# Mutating an antibody Fv against acyl carrier protein

The target was acyl carrier protein from an unclassified Brevundimonas.

Target sequence: MERETIYSEIKEYLVSAFDVPRDLITPEADLVEQLNLDSIDAIDLMVQLKEITGRKIEPDEFRGIRTIDDVLNLAQKKHAQG

Starting heavy (HC) and light (LC) chains, each numbered sequentially: VH: EVQLVESGGGLIQPGGSLRLSCVVSGFTSNPPSLSWIRQAPGKGLEWVSVITTTGTTLYADSVKGRFTISRDSSQNTLYLQMNSLRAEDTAVYYCARTRSYFDAWGQGTLVTVSS VL: DIQMTQSPSPLSASVGDRVTITCQASQDNGGDANWYQQKPGKAPKLLIHDTDKLQAGVPSRFSGSGSGTDFTFTISSLQPEDIATYYCQQFDFGTFTFGGGTKVEIK

This is the structural model for those sequences.
Amino acid sequence: MERETIYSEIKEYLVSAFDVPRDLITPEADLVEQLNLDSIDAIDLMVQLKEITGRKIEPDEFRGIRTIDDVLNLAQKKHAQG
Amino acid sequence: EVQLVESGGGLIQPGGSLRLSCVVSGFTSNPPSLSWIRQAPGKGLEWVSVITTTGTTLYADSVKGRFTISRDSSQNTLYLQMNSLRAEDTAVYYCARTRSYFDAWGQGTLVTVSS
Amino acid sequence: DIQMTQSPSPLSASVGDRVTITCQASQDNGGDANWYQQKPGKAPKLLIHDTDKLQAGVPSRFSGSGSGTDFTFTISSLQPEDIATYYCQQFDFGTFTFGGGTKVEIK
Repeated sequence: MERETIYSEIKEYLVSAFDVPRDLITPEADLVEQLNLDSIDAIDLMVQLKEITGRKIEPDEFRGIRTIDDVLNLAQKKHAQG
Repeated sequence: EVQLVESGGGLIQPGGSLRLSCVVSGFTSNPPSLSWIRQAPGKGLEWVSVITTTGTTLYADSVKGRFTISRDSSQNTLYLQMNSLRAEDTAVYYCARTRSYFDAWGQGTLVTVSS
Repeated sequence: DIQMTQSPSPLSASVGDRVTITCQASQDNGGDANWYQQKPGKAPKLLIHDTDKLQAGVPSRFSGSGSGTDFTFTISSLQPEDIATYYCQQFDFGTFTFGGGTKVEIK
């Protein structure tokens, strides 16, 4: 799965599930400070990443994630394992 | 402003079942993540369960398999179905808006499990 | 699962005293601590979230600090209306854990 496809799916999810303004979603965007998400939203995002990659995301893997780019890097890593 | 009102508490025998409700108002677009938190008489706070904005549920180990958290299709009423109740489930049950913290709380509803 | 150990409990102090309550997590999960006040017969009230962020409408005499496993809650000058039980709490992805509480009394 291409990084751009993963990015598009994550963007669509953030808009639909969390009402994040589409124009705020950039690779550099900080999930907390710029997109106004919090740590409880990580639960839902990890479930969505499992849907996208087909592989479960462990809490330790998500602990250092701060930006959309970080999420994309994790998603690509998990997808390559499968 | 988010407001939460719990109901459904009462006296029940061990092994019985009870359903708590929490009516939530004041949110605008997405349903908030919501939790049940309980406090046994004279004791501290214990988180029980959460349902997230997208409907993902989590439970404390002490209630897994016995309690079910849910919300109705309108998303403004939260439920806690409590089965196989035990004396140690006796507590005031609060519902609360959930982030990584709990920033709005209801008044609580008392559940007493006693013979 | 994270355990949160709160001390002291109980705590007696005089009006005007600086009050310090500590909370120690059993593991460093990279998380913050949140602090609540509960008066008898009332629901808890959030005072501090994300370790050091004051909730709107909460007096500035309340503050929080810490990192790793060690977190501190401070009342800079105790007022009579601050008689309550105080709880710390963390979210450790999957569970929420409260400290055992610290009852603050006027001596």

Every structure and effect described here was computed, not measured.

## The heavy chain around target Asp44 and Asp41

In trial 1, incorporating HC Ser29 to Thr, HC Thr52 to Ile, HC Thr56 to Ser and LC Asn29 to Tyr reduced predicted affinity. HC Ile52 reached target Ile40 and Ile43 but lost threonine's hydrogen bond to target Asp44, while HC Ser56 kept its own bond and lost contact with target Ile43. Removing a hydroxyl beside a carboxylate may have been costly, though no mutation was isolated.

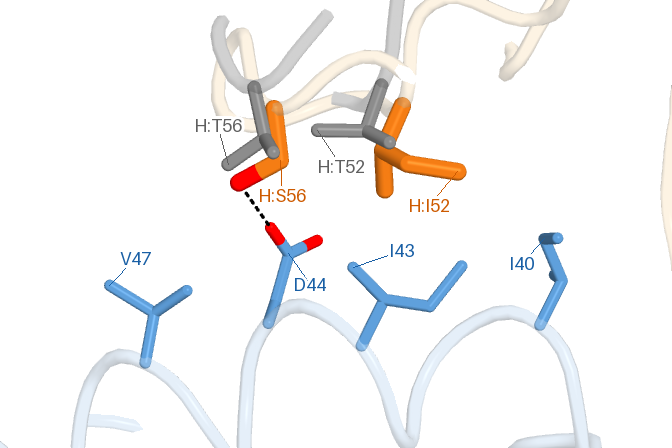
HC Thr52 to Ile and Thr56 to Ser by target Ile40, Ile43 and Asp44, with old side chains gray, new ones orange and target residues blue. Dashes in these pictures mark polar contacts in a single prediction; only those that persist from model to model count as bonds in the text.

Trial 2 assessed HC Thr56 to Leu with HC Arg99 to Asn, and the computed verdict was detrimental. HC Leu56 traded a hydrogen bond to target Asp44 for packing that extended to target Val47, and HC Asn99 only grazed target Asp38, where arginine had rested. Both acids plausibly lost suitable partners. The start remained the working design.

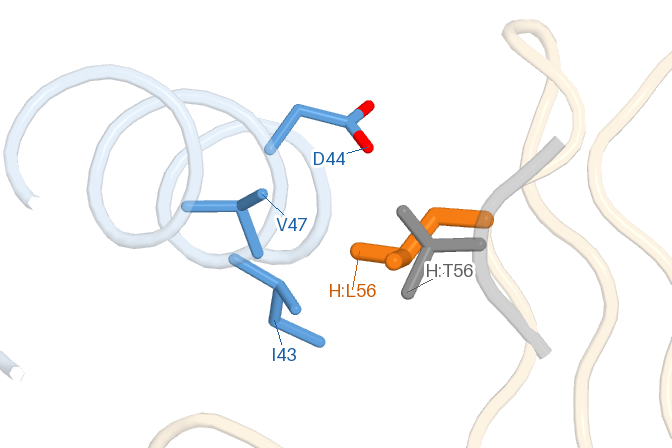
HC Thr56 to Leu by target Ile43, Asp44 and Val47.

Trial 3 modified the binder through HC Asn30 to Arg and LC Phe91 to Tyr, and its predicted affinity rose. HC Asn30 had hydrogen-bonded to target Asp19; arginine instead formed a salt bridge with target Asp41, lay against target Phe18 and bonded to its backbone. LC Tyr91 retained contact with target Ser39 and Ile40, but not Ile43. The new charge pair was a likely contributor, and both mutations were kept.

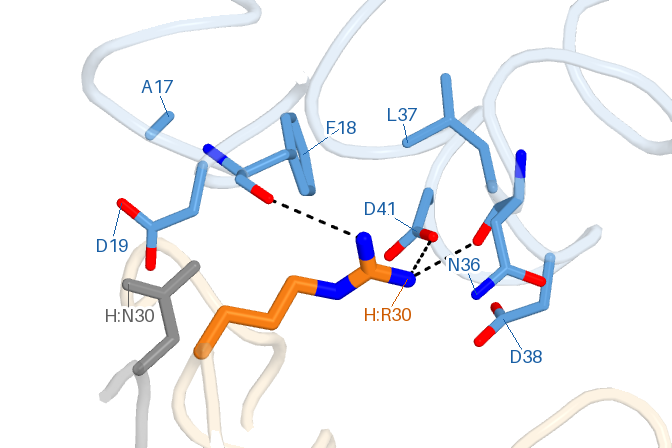
HC Asn30 to Arg by target Phe18, Asp19 and Asp41.

By the model's reckoning, trial 4, HC Thr54 to Arg with HC Ser100 to Tyr, gave a far weaker binder than the working design. HC Thr54 had bonded to target Asp44 through both backbone and side chain, and HC Ser100 had skimmed target Ser39. The larger residues may not have fitted, but the complex was too uncertain to interpret.

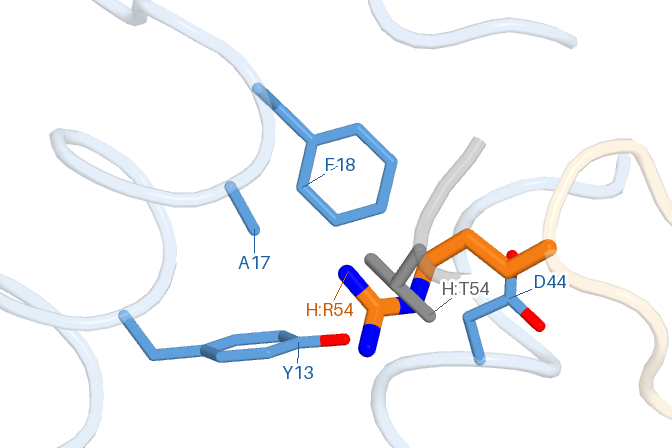
HC Thr54 to Arg by target Tyr13, Phe18 and Asp44.

## The light chain periphery

Introduced in trial 5, LC Gly30 to Asp was neutral for predicted binding. Neither residue consistently touched the target, and glycine stayed.

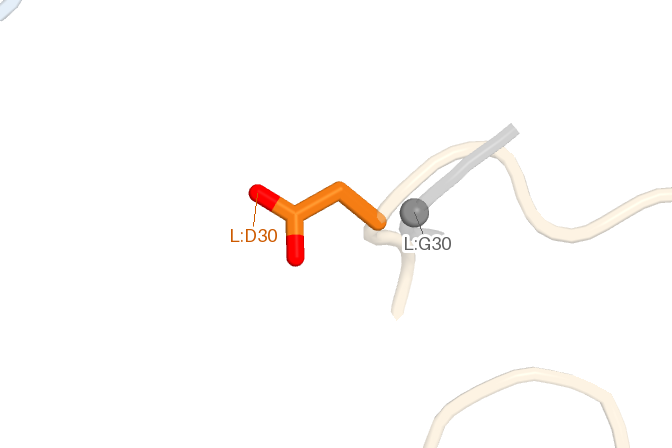
LC Gly30 to Asp, with no target residue close enough to draw.

When the binder carried LC Thr95 to Arg in trial 6, its predicted affinity rose. Neither residue made a lasting target contact, so contacts did not explain the gain. Long-range attraction to this acidic target was one possibility. The mutation joined the working design.

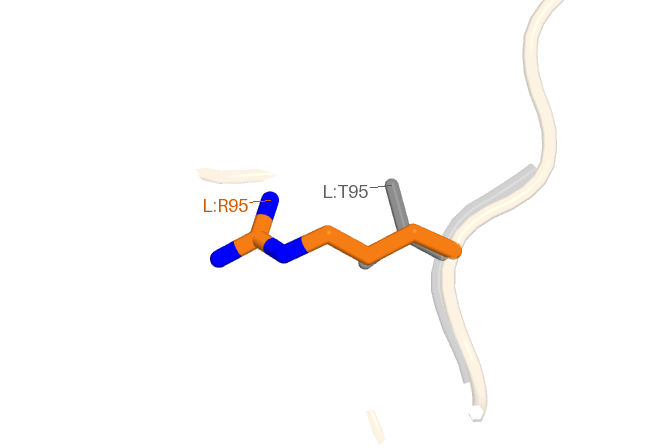
LC Thr95 to Arg, with no target residue within drawing range.

## CDR-H1 and CDR-H2 near target Phe18

In trial 7, incorporating HC Arg30 to Gly and LC Gly30 to Asp lowered modelled affinity. HC Gly30 gave up the salt bridge to target Asp41 and the packing against target Phe18. Since the LC mutation had been neutral alone, losing arginine was the likelier cause.

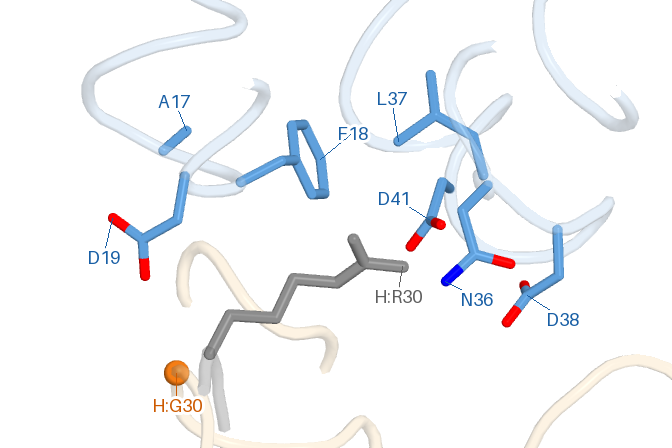
HC Arg30 to Gly by target Phe18, Asp38 and Asp41.

Trial 8 assessed HC Pro32 to Val, HC Leu34 to Phe, HC Thr53 to Val and LC Asp32 to Glu; the computed verdict was beneficial. Of these, only HC Val53 steadily touched the target, preserving contact with target Phe18 and adding a backbone hydrogen bond to target Asp44. Nearby, HC Pro31 gained contact with target Asp19, and HC Arg30 left target Phe18 and bonded to the backbone of target Asn36. The loops may have settled differently, though no single mutation could be credited. All four were carried forward.

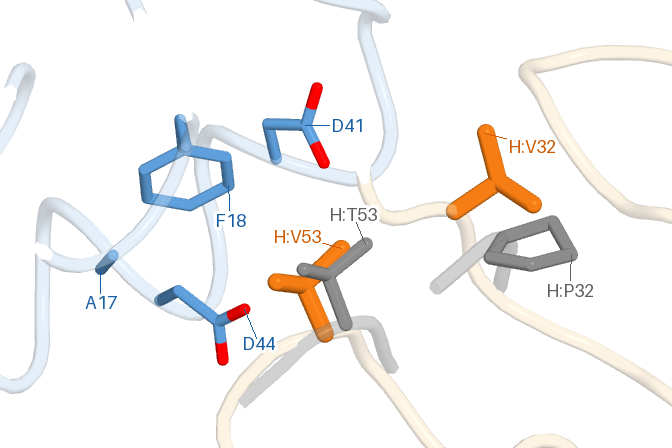
HC Thr53 to Val and Pro32 to Val, with target Phe18, Asp41 and Asp44.

Trial 9 altered the binder through HC Arg30 to His, HC Thr98 to Leu, HC Ser100 to Arg and LC Asp92 to Glu, and predicted affinity fell sharply. HC Arg30 had by now been bridging target Asp38 and Asp41, and the shorter, mostly neutral histidine reached neither. LC Glu92 preserved the salt bridge to target Arg63. New packing by HC Leu98 on target Ile40 and HC Arg100 on target Asp38 apparently could not compensate.

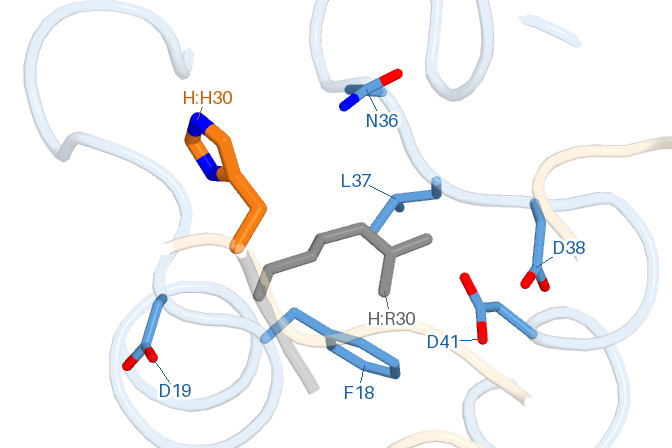
HC Arg30 to His by target Asp19, Asp38 and Asp41.

The model judged trial 10, HC Val53 to Ile, a weaker binder than the working design. Isoleucine still met target Phe18, but its backbone bond to target Asp44 disappeared, as did the contacts of HC Pro31 with target Asp19 and HC Ser33 with target Ile40. One extra carbon seemed enough to disturb both loops.

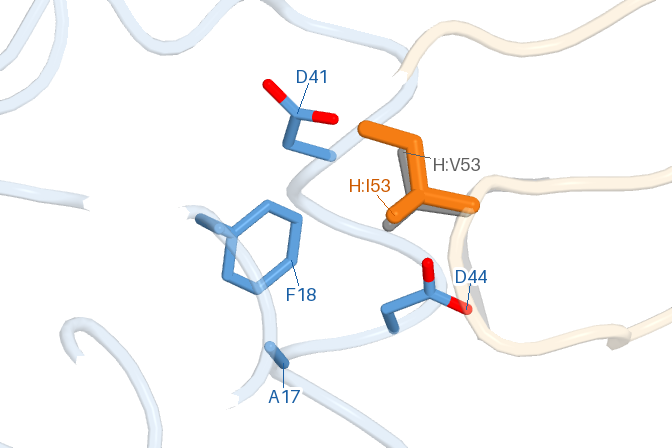
HC Val53 to Ile by target Phe18 and Asp44.

Introduced alone in trial 11, HC Arg30 to Ser was a setback for predicted binding. The salt bridges to target Asp38 and Asp41 vanished, along with the bond to target Asn36. This was the cleanest evidence that the acidic patch favored a long, positive side chain.

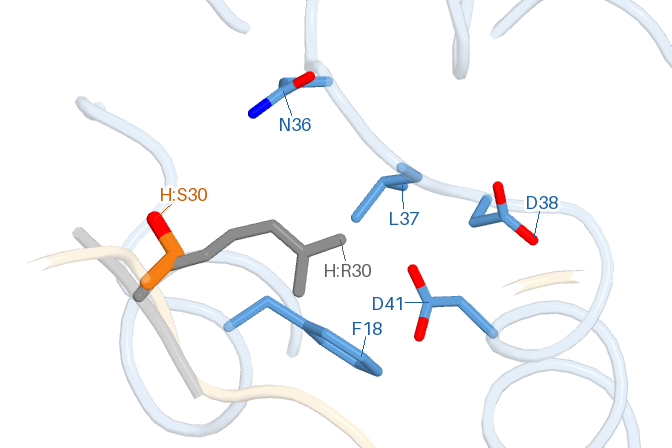
HC Arg30 to Ser by target Asn36, Asp38 and Asp41.

## Both chains along target Ser39 to Asp44

When the binder carried HC Thr52 to Ile, HC Val53 to Ile, LC Tyr91 to Phe and LC Phe93 to Leu in trial 12, predicted affinity dropped steeply. Both HC positions lost their hydrogen bonds to target Asp44, and HC Arg30 lost its salt bridges. LC Phe91 touched the same residues as tyrosine, but LC Leu93 no longer reached target Ile43, Met46 or Phe62, suggesting that a ring covered this nonpolar patch better.

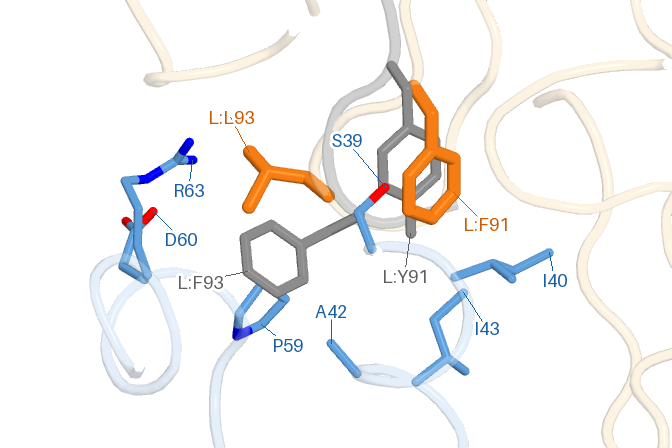
LC Phe93 to Leu and Tyr91 to Phe by target Ser39, Ile40, Pro59 and Arg63.

In trial 13, incorporating HC Arg30 to Asn, HC Leu58 to Ala, HC Thr98 to Phe and HC Ser100 to Ala greatly reduced modelled affinity. HC Asn30 and Ala58 made no consistent contact, and HC Val53 and Thr54 lost their backbone bonds to target Asp44. HC Phe98 leaned on target Ile40 and the HC Ala100 backbone bonded to target Asp38, probably a poor exchange for those bonds and arginine's salt bridges.

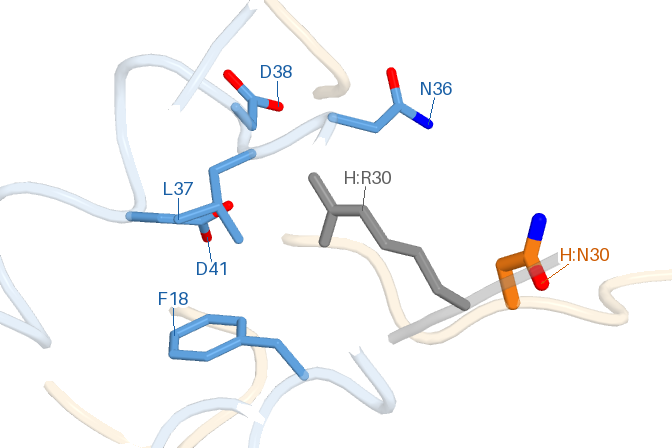
HC Arg30 to Asn by target Asn36, Asp38 and Asp41.

Trial 14 assessed HC Pro31 to Ala, HC Arg99 to Tyr, LC Asn29 to Tyr and LC Tyr91 to Arg; the computed verdict was strongly detrimental. HC Ala31 let go of target Phe18 and Asp19, HC Tyr99 could not keep the salt bridge to target Asp38, and LC Tyr29 lost the backbone bond to target Arg63. LC Arg91 bonded to target Ser39 but left target Ile40. Any of these losses could have contributed.

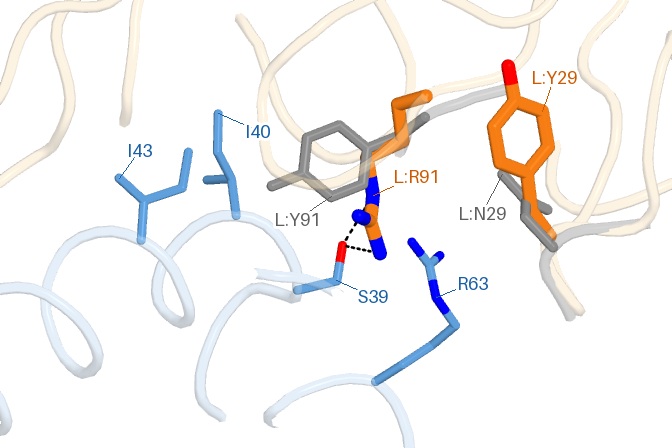
LC Tyr91 to Arg and Asn29 to Tyr by target Ser39, Ile40 and Arg63.

Trial 15 changed the binder through HC Val53 to Leu and LC Gly94 to Ala, and predicted affinity fell a long way. HC Leu53 stayed on target Phe18, but both it and HC Thr54 lost backbone bonds to target Asp44, echoing isoleucine's apparent crowding. LC Ala94 only brushed target Ile43, although replacing glycine might also have strained its loop.

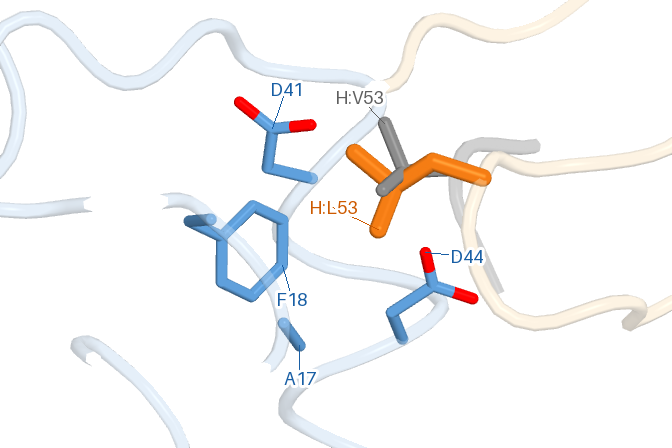
HC Val53 to Leu by target Phe18 and Asp44.

## HC position 33 and target Ile40

By the model's estimate, HC Ser33 to Ile in trial 16 made a far weaker binder. Both residues rested against target Ile40, so the contacts offered no explanation; the space may have been too tight for a branched side chain.

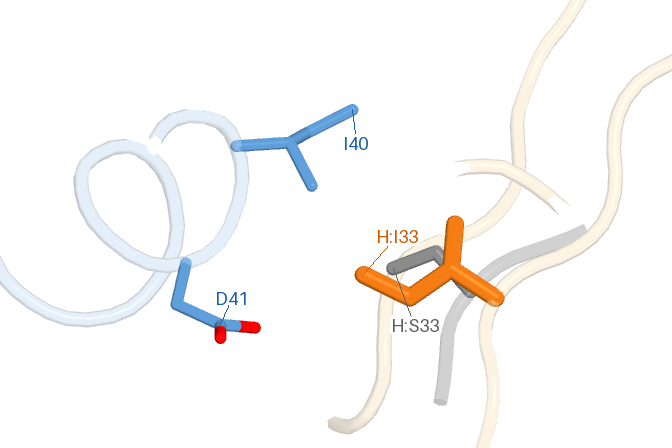
HC Ser33 to Ile by target Ile40 and Asp41.

Introduced in trial 17, HC Ser33 to Tyr was a major setback for predicted binding. Tyrosine stayed on target Ile40 and added hydrogen bonds to target Asp41 and Asp44, but HC Arg30 lost its bridge to target Asp38 and HC Val53 its backbone bond to target Asp44. Excess bulk would account for both results here.

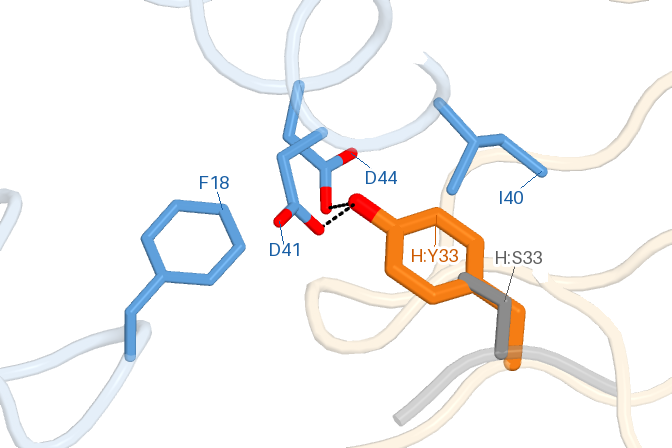
HC Ser33 to Tyr by target Ile40, Asp41 and Asp44.

## The whole interface

The best design came from trial 8 and was predicted to bind far better than the start. It carried HC Asn30 to Arg, Pro32 to Val, Leu34 to Phe and Thr53 to Val, plus LC Asp32 to Glu, Phe91 to Tyr and Thr95 to Arg.

Final sequence: VH: EVQLVESGGGLIQPGGSLRLSCVVSGFTSRPVSFSWIRQAPGKGLEWVSVITVTGTTLYADSVKGRFTISRDSSQNTLYLQMNSLRAEDTAVYYCARTRSYFDAWGQGTLVTVSS VL: DIQMTQSPSPLSASVGDRVTITCQASQDNGGEANWYQQKPGKAPKLLIHDTDKLQAGVPSRFSGSGSGTDFTFTISSLQPEDIATYYCQQYDFGRFTFGGGTKVEIK

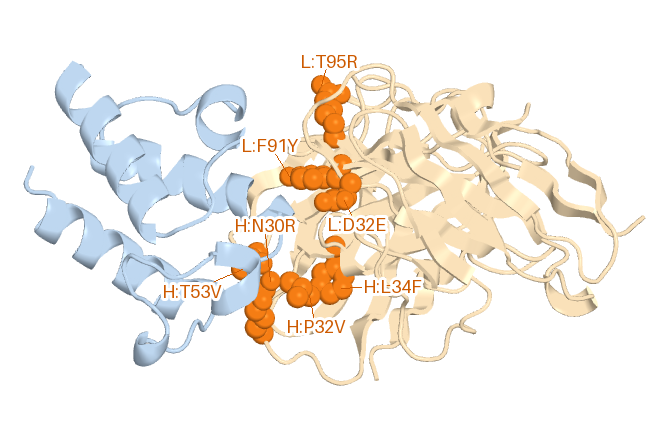
The final complex, with the target pale blue, the binder pale orange and side chains that differ from the start as orange spheres.

The predictions favored arginine at HC 30 against target Asp38 and Asp41, a small serine at HC 33 against target Ile40, and a compact valine at HC 53 beside target Phe18. They also favored LC Arg95, despite its lack of steady contact.

Less directly, they supported HC Arg99 at target Asp38 and threonine hydroxyls at HC 52, 54 and 56 around target Asp44. Aromatic rings at LC 91, 93 and 96 covered the nonpolar surface around target Ile40, Ile43 and Met46, while an acid at LC 92 paired with target Arg63. The predictions argued against shortening HC Arg30, enlarging HC Ser33 or Val53, and trading the polar partners of the target's aspartates for extra hydrophobic packing.